# Side-chain changes in a minibinder against a bacterial four-helix bundle protein

The target was a bacterial four-helix bundle protein, or possibly one domain of it. Its site was largely helical, with hydrophobic residues bordered by polar and charged ones.

Target sequence: MTNQTHQTDQKKSYQTTTLIYDLSVEFVRLYIDRFSRTKDQMVQAARSGRQNIAEGSQASGTSKKTEIKLVGVARASLEELLIDYEDFLRQRSLPVWAKNSPQALAIRNKTYLDNPETAANCLICLIHQANYLLDRQLQALEKAFIEKGGYSEKLFKKRLANLTKKTY

Starting binder, 81 residues: MSPYEQAAHNILFMFVEQLAQLAPKTKEEAKRYARIVREFLQLMDDDEAADKAKEVIRNADSMSVDEILSEALEILDKFEQ

The two are predicted to dock like this:
């Protein structure tokens, strides 16, 4: 991964998680009971995902180790949020849509947008897209760190393994 | 390209477009909608459209709720075309 491609992935993951956060705020306002503790939990997970990516981008110029850790924490926060949206659908006996399903392609009908099934599946797809970008960023950071560290390569691989075990 | 990217973009466009129809009632809600439109357009790499949405946000304190929503929806409609 070149510096330009890495910076593009950082920009896209930040943009995607910003949208996930803002749409999650709207989702809980529209579809989660106002007295449910789930509101705060979902917003916190979305916020954490976005915040850790922003902090990781700030660390990019000074410490790849710190960036790897923060992107890993963001990845975990988004996985928590993904499960929350999947649970929302499951608890209401609503389906999680397969990617490229006729339902996803037919969503253009206005009458389906007031449907919390549609909104939750939108966030699920968007979170999967964010996770794809973060996984690509982690793979590139891991490769670049290994290629730079001749004598330290064995120690770096050990440190990276600890980060990916969610030792946050 | 991720296997989720196209589906996410299609679903996101429809959700963002239809969010205005849930009738934001306060200026704060209308401003949040305009911000989401700008964020969507930035994600779609349409910087010109995103800049137009940014202007709506910048001027929002002098606009009505209906004006903010109408302007943001017009920008989004032209993007689809």
């Amino acid at each position: 991964m070149t510096n330009q491609t890495h910076q593009t992935d950082q920009k896209k993951s930040y943009q995607t998680t910003t949208l996930i956060y803002d749409l999650s705020v709207e989702f809980v306002r529209l579809y989660i009971d106002r007295f449910s503790r789930t509101k705060d939990q979902m917003v916190q997970a979305a916020r954490s995902g976005r915040q850790n990516i922003a902090e990781g981008s700030q660390a990019s110029g000074t410490s790849k180790k710190t960036e790897i850790k923060l992107v890993g924490v963001a990845r975990a926060s988004l996985e928590e949020l993904l499960i929350d949206y999947e649970d929302f659908l499951r608890q209401r006996s609503l389906p999680v849509w397969a990617k490229n399903s006729p339902q996803a392609l037919a969503i253009r009908n206005k009458t389906y947008l007031d449907n919390p099934e549609t909104a939750a599946n939108c966030l699920i797809c968007l979170i999967h897209q964010a996770n794809y970008l973060l996984d690509r960023q982690l793979q590139a950071l891991e490769k670049a760190f290994i290629e730079k560290g001749g004598y330290s390569e064995k120690l770096f691989k050990k440190r990276l393994a600890n980060l990916t075990k969610k030792t946050y | 390209m991720s296997p989720y990217e196209q589906a996410a973009h299609n679903i996101l466009f429809m959700f963002v477009e239809q969010l205005a129809q849930l009738a934001p009632k306060t200026k704060e809600e209308a401003k949040r909608y305009a911000r989401i439109v700008r964020e969507f357009l930035q994600l779609m790499d349409d910087d010109e459209a995103a800049d137009k949405a940014k202007e709506v946000i910048r001027n929002a304190d002098s606009m009505s709720v209906d004006e903010i929503l109408s302007e943001a929806l017009e920008i989004l409609d032209k993007f689809e075309q």

Binder helix 1 lay along target W97, A104, C122, C125 and Q129, while helix 2 faced target K12, D22, L23, E26 and R29. Each step was compared with the reference, the best design up to that point. All structures and binding changes described here were computed, not measured.

## Step 1: M1A/F15Y

M1A/F15Y was predicted to leave the binder holding the target more tightly. In helix 1, Y15 kept the phenylalanine's packing against target L23, A119 and C122, but not L123. Residue 1 only grazed target Y132 in either form. Tyrosine preserves the ring and adds a hydroxyl, but neither the contacts nor the paired test showed which change helped. Both were carried forward.

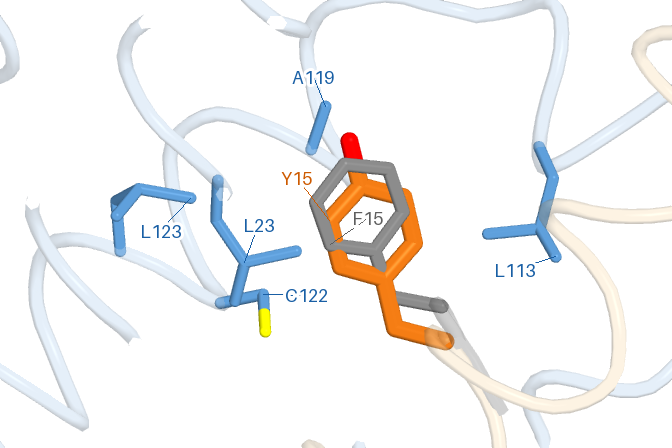
F15Y, with the old side chain in gray, the new one in orange and target L23, L113, A119, C122 and L123 in blue. Each close-up shows one of several predicted models, with close polar atoms joined by dashes; a bond that most other predictions lack is treated as absent in the text.

## Step 2: S2T/L43F

S2T/L43F gave a much worse binder in the prediction. Binder S2, in the N-terminal loop, had hydrogen-bonded to target Q129 and packed against Y132. L43, in helix 2, had lain against target Q15 and L19, with a backbone hydrogen bond to K12. The variant could not be placed reliably, and either added bulk might have been responsible.

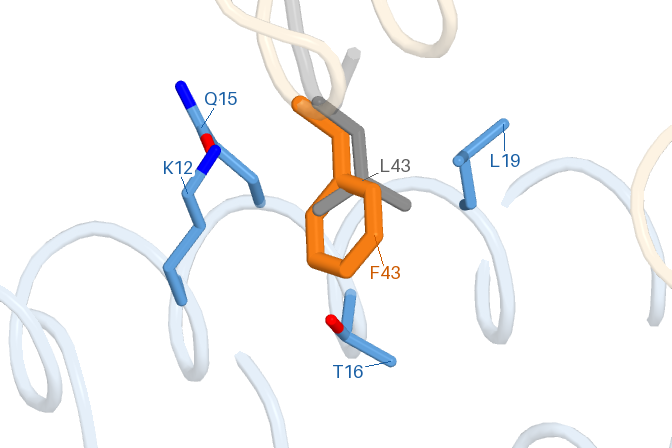
L43F overlaid on the reference pose, beside target K12, Q15, T16 and L19.

## Step 3: I36Y

The I36Y substitution sharply reduced predicted affinity. The helix 2 isoleucine had rested against target D22 and L23, and no dependable binding mode emerged with tyrosine. The larger ring may not have fitted between the helices.

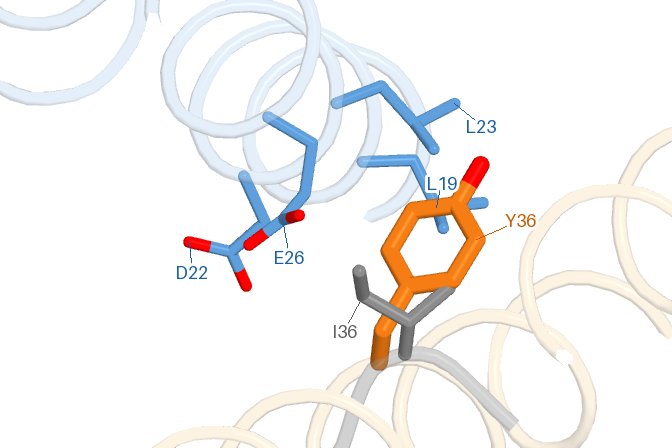
I36Y superimposed on the reference pose, near target L19, D22, L23 and E26.

## Step 4: E39W

With E39W, the binder was expected to bind far less tightly. The helix 2 glutamate had packed against target T18 and L19, close to the like charge of D22. Tryptophan removed that charge but contacted Q15 and T18, leaving L19. Its bulk plausibly cost more than any relief of repulsion gained.

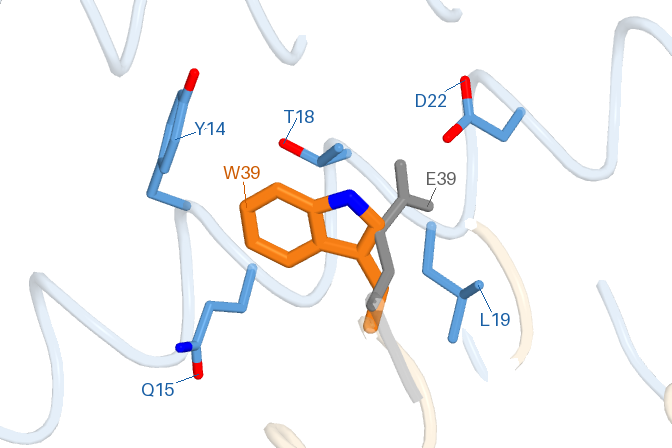
E39W with target Y14, Q15, T18, L19 and D22.

## Step 5: L12I/L22W

L12I/L22W made essentially no difference to modelled binding. In helix 1, I12 kept target L126 and exchanged L19 for C122, while residue 22 shifted from target D114 to N115. Binder E5 lost its contacts with target Q129. Gains and losses may have balanced, and the pair was not retained.

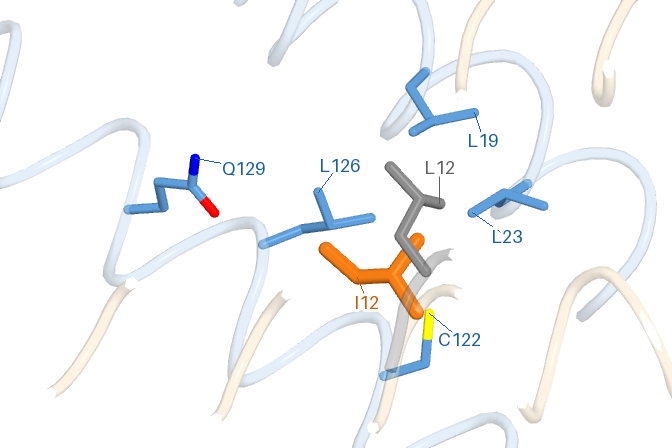
L12I among target L19, L23, C122, L126 and Q129.

## Step 6: D77E

The D77E substitution enhanced predicted affinity. Neither residue at this helix 4 position touched the target consistently, so the contacts did not explain the gain. Glutamate generally favors helices more than aspartate does and may have steadied the binder. The change joined M1A/F15Y in the reference.

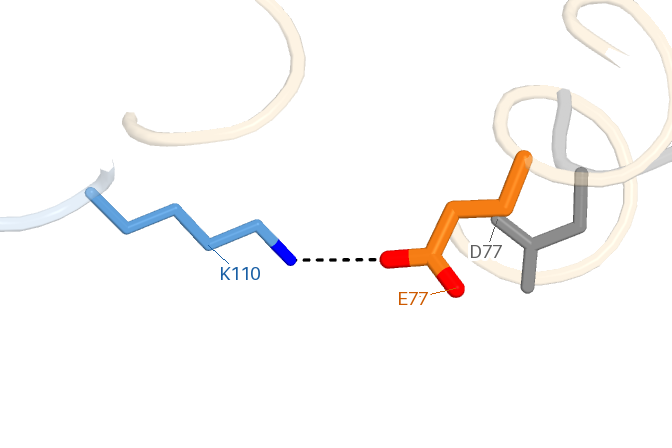
D77E shown with target K110.

## Step 7: Y15W

Y15W left the binder holding the target about as tightly in the model. Tryptophan kept the contacts with target L23, A119 and C122 and also reached F27 and L123. This patch apparently accommodated a larger ring without rewarding it, and tyrosine stayed.

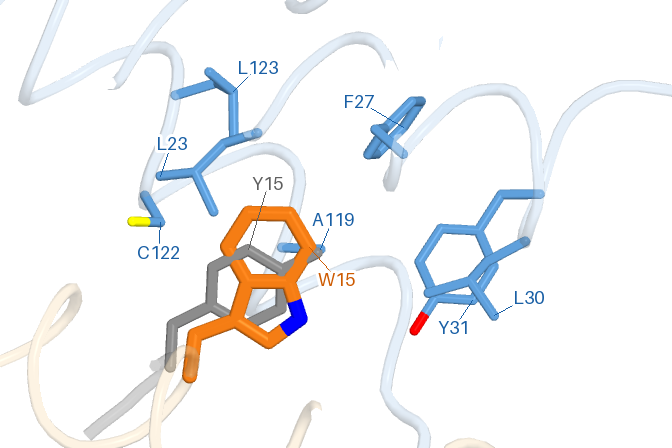
Y15W with target L23, F27, L30, Y31, A119, C122 and L123.

## Step 8: P3D

P3D brought no appreciable change in predicted binding. The loop proline had packed against target K99 and Y132, whereas aspartate formed a salt bridge with K99 and lost Y132. An ion pair near solvent often contributes little, and this one may only have offset the lost packing. Proline was kept.

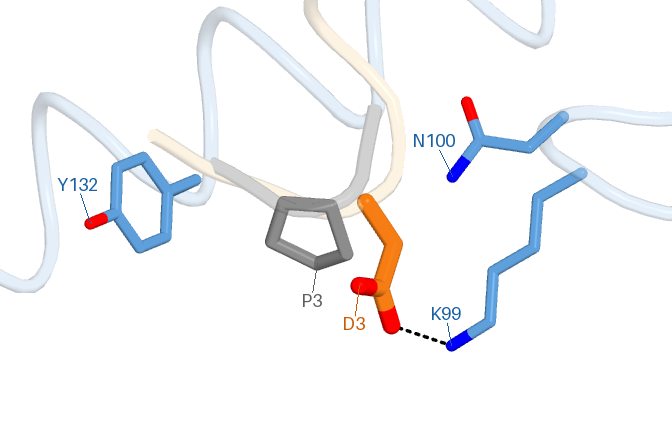
P3D beside target K99, N100 and Y132.

## Step 9: R32Y

The R32Y substitution greatly lowered computed affinity. The helix 2 arginine had formed a salt bridge with target E26, despite lying near the positive R29. The tyrosine variant had no trustworthy placement. A neutral ring cannot replace that ion pair, which suggested that the attraction to E26 mattered.

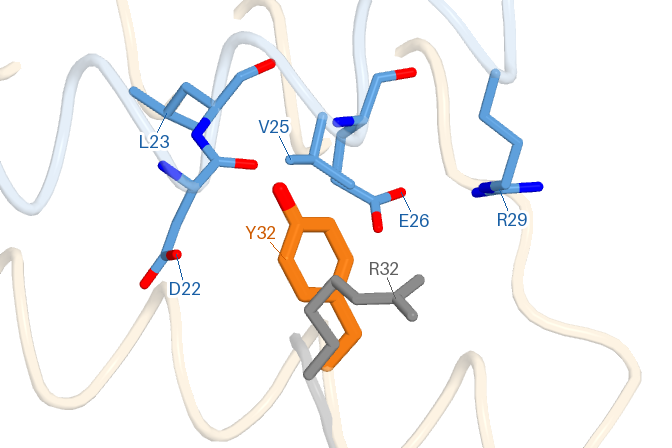
R32Y laid over the reference pose, with target D22, L23, V25, E26 and R29.

## Step 10: Y15L

Y15L was predicted to leave the binder far more weakly bound. Leucine kept target L23 and C122 but traded A119 for L113, and binder L12 lost its contact with target C122. Since phenylalanine, tyrosine and tryptophan all reached A119, the patch seemed to need the length and flat face of an aromatic side chain.

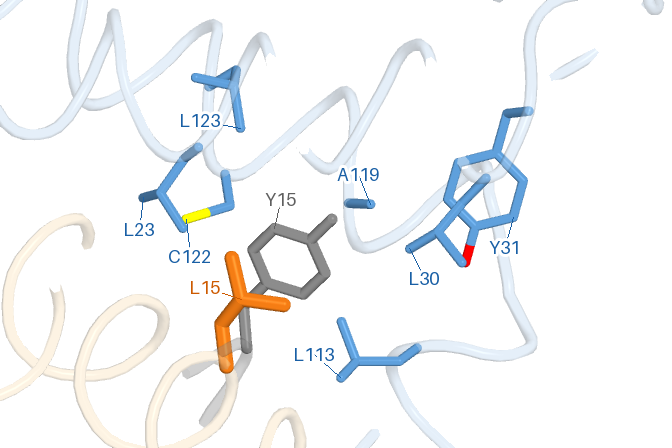
Y15L with target L23, L113, A119, C122 and L123.

## Step 11: Q18N/E39L

Q18N/E39L produced a much poorer binder in the model. In helix 1, Q18 had only brushed target Y112, L113 and T118, while N18 packed against L113. L39 kept target T18 and L19 without the charge near D22, but binder E5 lost its backbone hydrogen bond to target Q129. The local contacts did not account for the drop, and the two changes could not be separated.

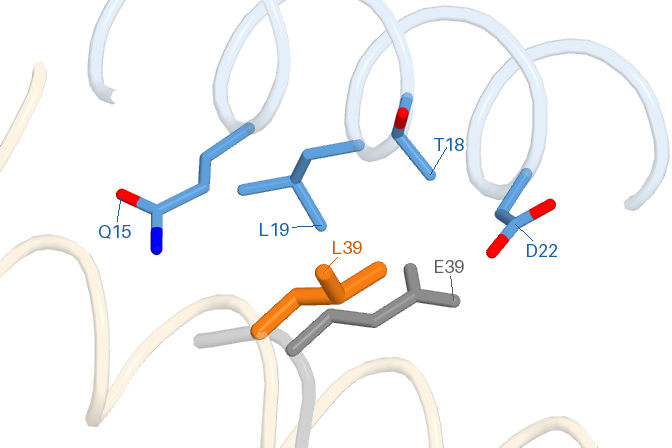
E39L facing target Q15, T18, L19 and D22.

## Step 12: I11L

The I11L substitution raised predicted affinity. In helix 1, leucine kept isoleucine's contacts with target W97, A104, C122 and C125 and added N121. Binder Q6 gained packing against target L105, binder N10 hydrogen-bonded to that residue's backbone, and binder A8 reached target L126. Moving the side-chain branch away from the backbone may have seated the helix better. The change was carried forward.

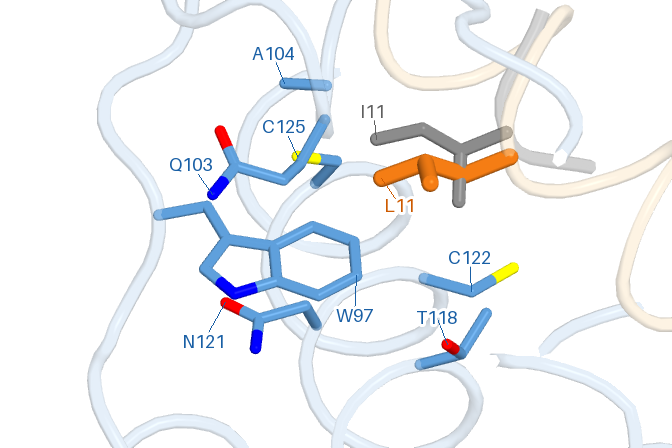
I11L surrounded by target W97, A104, N121, C122 and C125.

## Step 13: F40Y/L43A

With F40Y/L43A, the binder was expected to bind less tightly. Residue 40, in helix 2, only skimmed target L19 with either ring. Alanine at 43 gave up the packing on target L19 and the backbone hydrogen bond to K12. That loss was the likelier cause, and new hydrogen bonds from binder Y15 and Q18 evidently did not compensate.

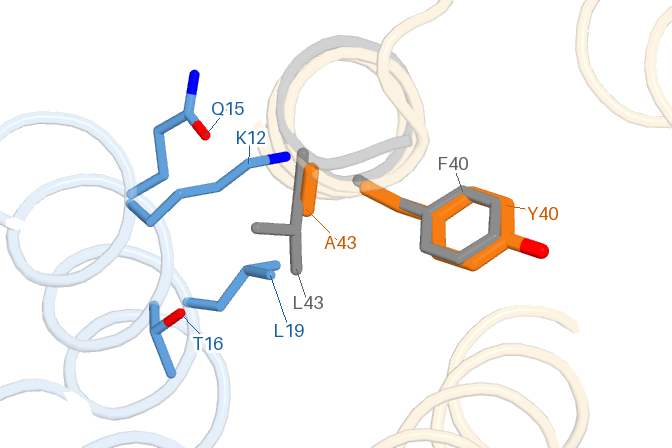
L43A and F40Y with target K12, Q15, T16 and L19.

## Step 14: Y4H/N10P

Y4H/N10P yielded a weaker binder in the prediction. In helix 1, H4 kept target K99 and H128 but exchanged C125 for Q129. P10 lost the asparagine's contacts with target L105 and A106, and binder S2 lost its hydrogen bond to target Q129. Proline lacks a backbone NH and may have distorted the helix, although its effect was not isolated.

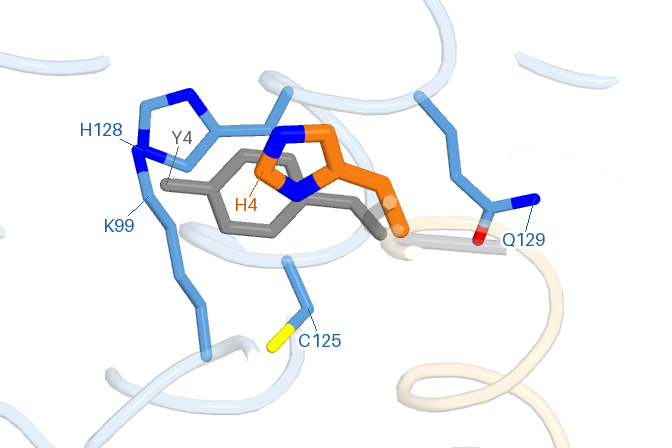
Y4H alongside target K99, C125, H128 and Q129.

## Step 15: E39D

The E39D substitution reduced modelled affinity. Aspartate stayed against target L19 and near the negative D22, but no longer reached T18. The shorter side chain apparently kept the repulsion while surrendering useful packing.

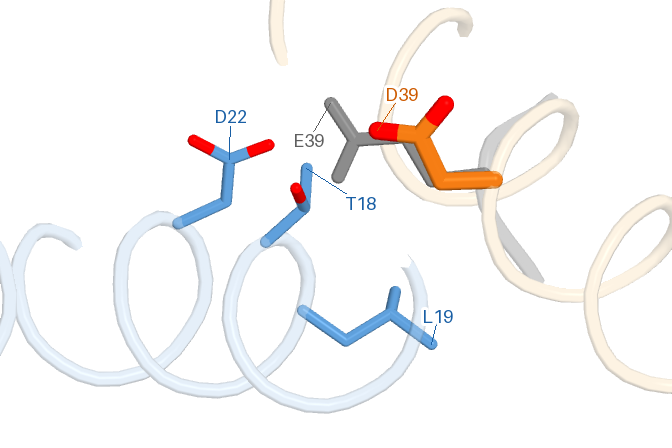
E39D with target T18, L19 and D22.

## Step 16: Y4I/E5R

Y4I/E5R was predicted to leave the binder much less tightly bound. I4 retained target K99 but lost C125 and H128. Residue 5, also in helix 1, lost its packing and backbone hydrogen bond with target Q129 and placed a positive charge near target K12. Binder S2 lost its contacts too, suggesting that the pair dislodged the N-terminal end.

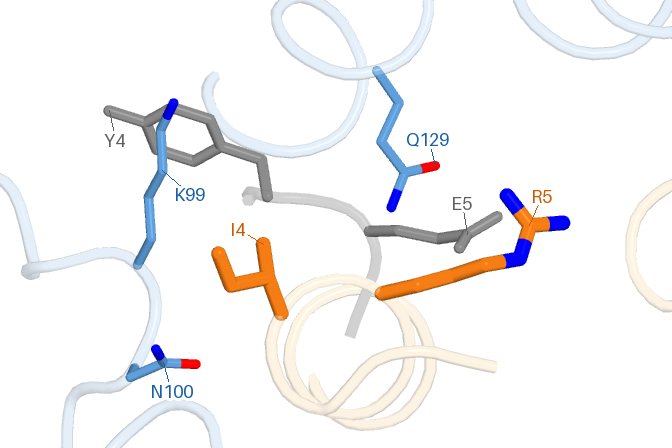
Y4I/E5R, with the reference binder overlaid on the new pose, near target K99, N100 and Q129.

## Step 17: L19M

L19M gave a worse binder by the model's estimate. In helix 1, methionine kept the leucine's packing against target E26 and added L23, but binder Q6 and N10 lost packing against target L105. The longer, more flexible side chain may have shifted the helix at the expense of those distant contacts.

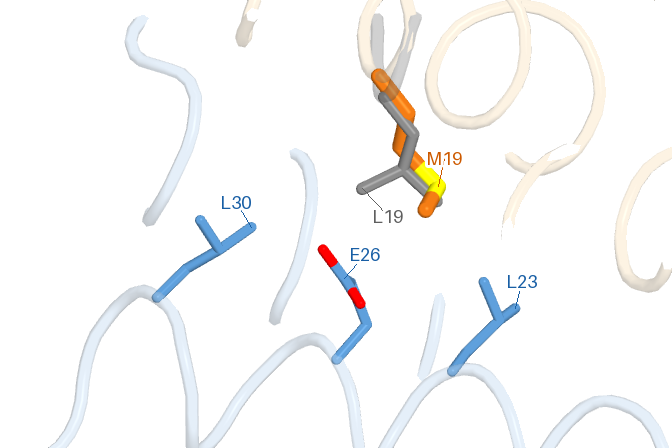
Binder L19M with target L23, E26 and L30.

## Step 18: L22N

The L22N substitution was roughly neutral for predicted affinity. Residue 22 moved from target D114 to L30. Binder Y15 gained hydrogen bonds to the backbone of target L23 and F27, and binder Q18 to target Y31, while binder E29 lost its salt bridge with target R29. The position appeared tolerant, and leucine was kept.

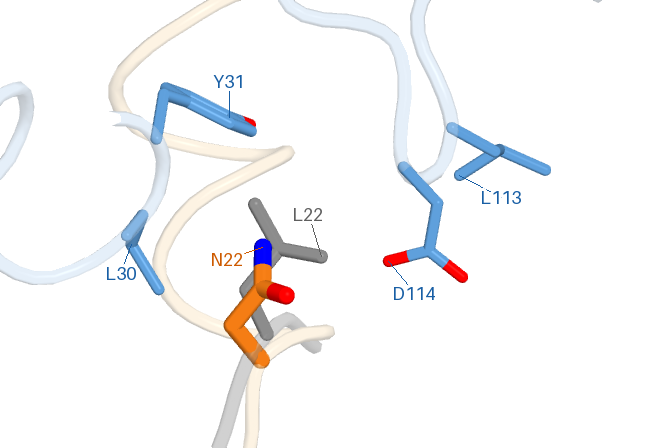
L22N with target L30, Y31, L113 and D114.

## The final design

The best design was that of step 12, carrying M1A/I11L/F15Y/D77E. It was predicted to bind far better than the starting binder, and its interface was modelled with confidence.

Final sequence: ASPYEQAAHNLLFMYVEQLAQLAPKTKEEAKRYARIVREFLQLMDDDEAADKAKEVIRNADSMSVDEILSEALEILEKFEQ

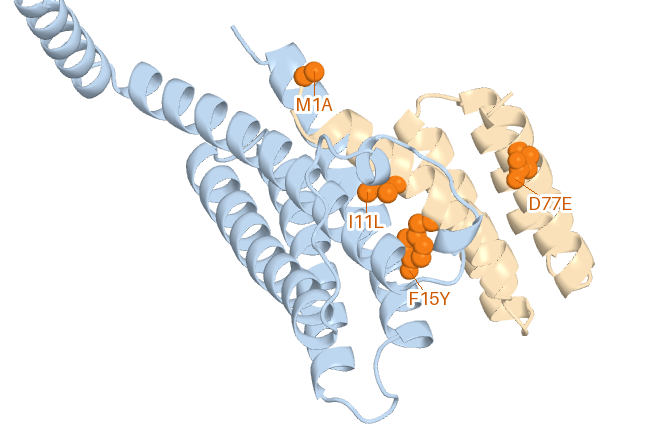
The final complex, with the target in pale blue, the binder in pale orange and the side chains that differ from the start as orange spheres.

## What the predictions favored for this target

Binder helix 1 supplied the hydrophobic center of the interface. The predictions favored leucine at 11 against target W97, A104 and C122, an aromatic ring at 15 against target L23 and A119, and leucine over methionine at 19. Binder L12 packed against target L19, C122 and L126. Binder S2, Y4, E5 and N10 held the N-terminal end against target Q129, H128 and L105, although they were changed only in pairs.

On helix 2, the predictions favored arginine at 32 opposite target E26, a compact hydrophobic residue at 36, and glutamate at 39 despite nearby target D22. Leucine at 43 was preferred on paired evidence only. Binder positions 3 and 22 tolerated the changes tried, and glutamate was favored at 77, outside the interface.

The predictions argued against bulky rings at binder positions 32, 36 and 39, leucine at 15 and a shorter acid at 39. Proline within helix 1 and a positive charge at 5 were also suspect. An added salt bridge or hydrogen bond did not by itself improve predicted binding when other contacts were lost.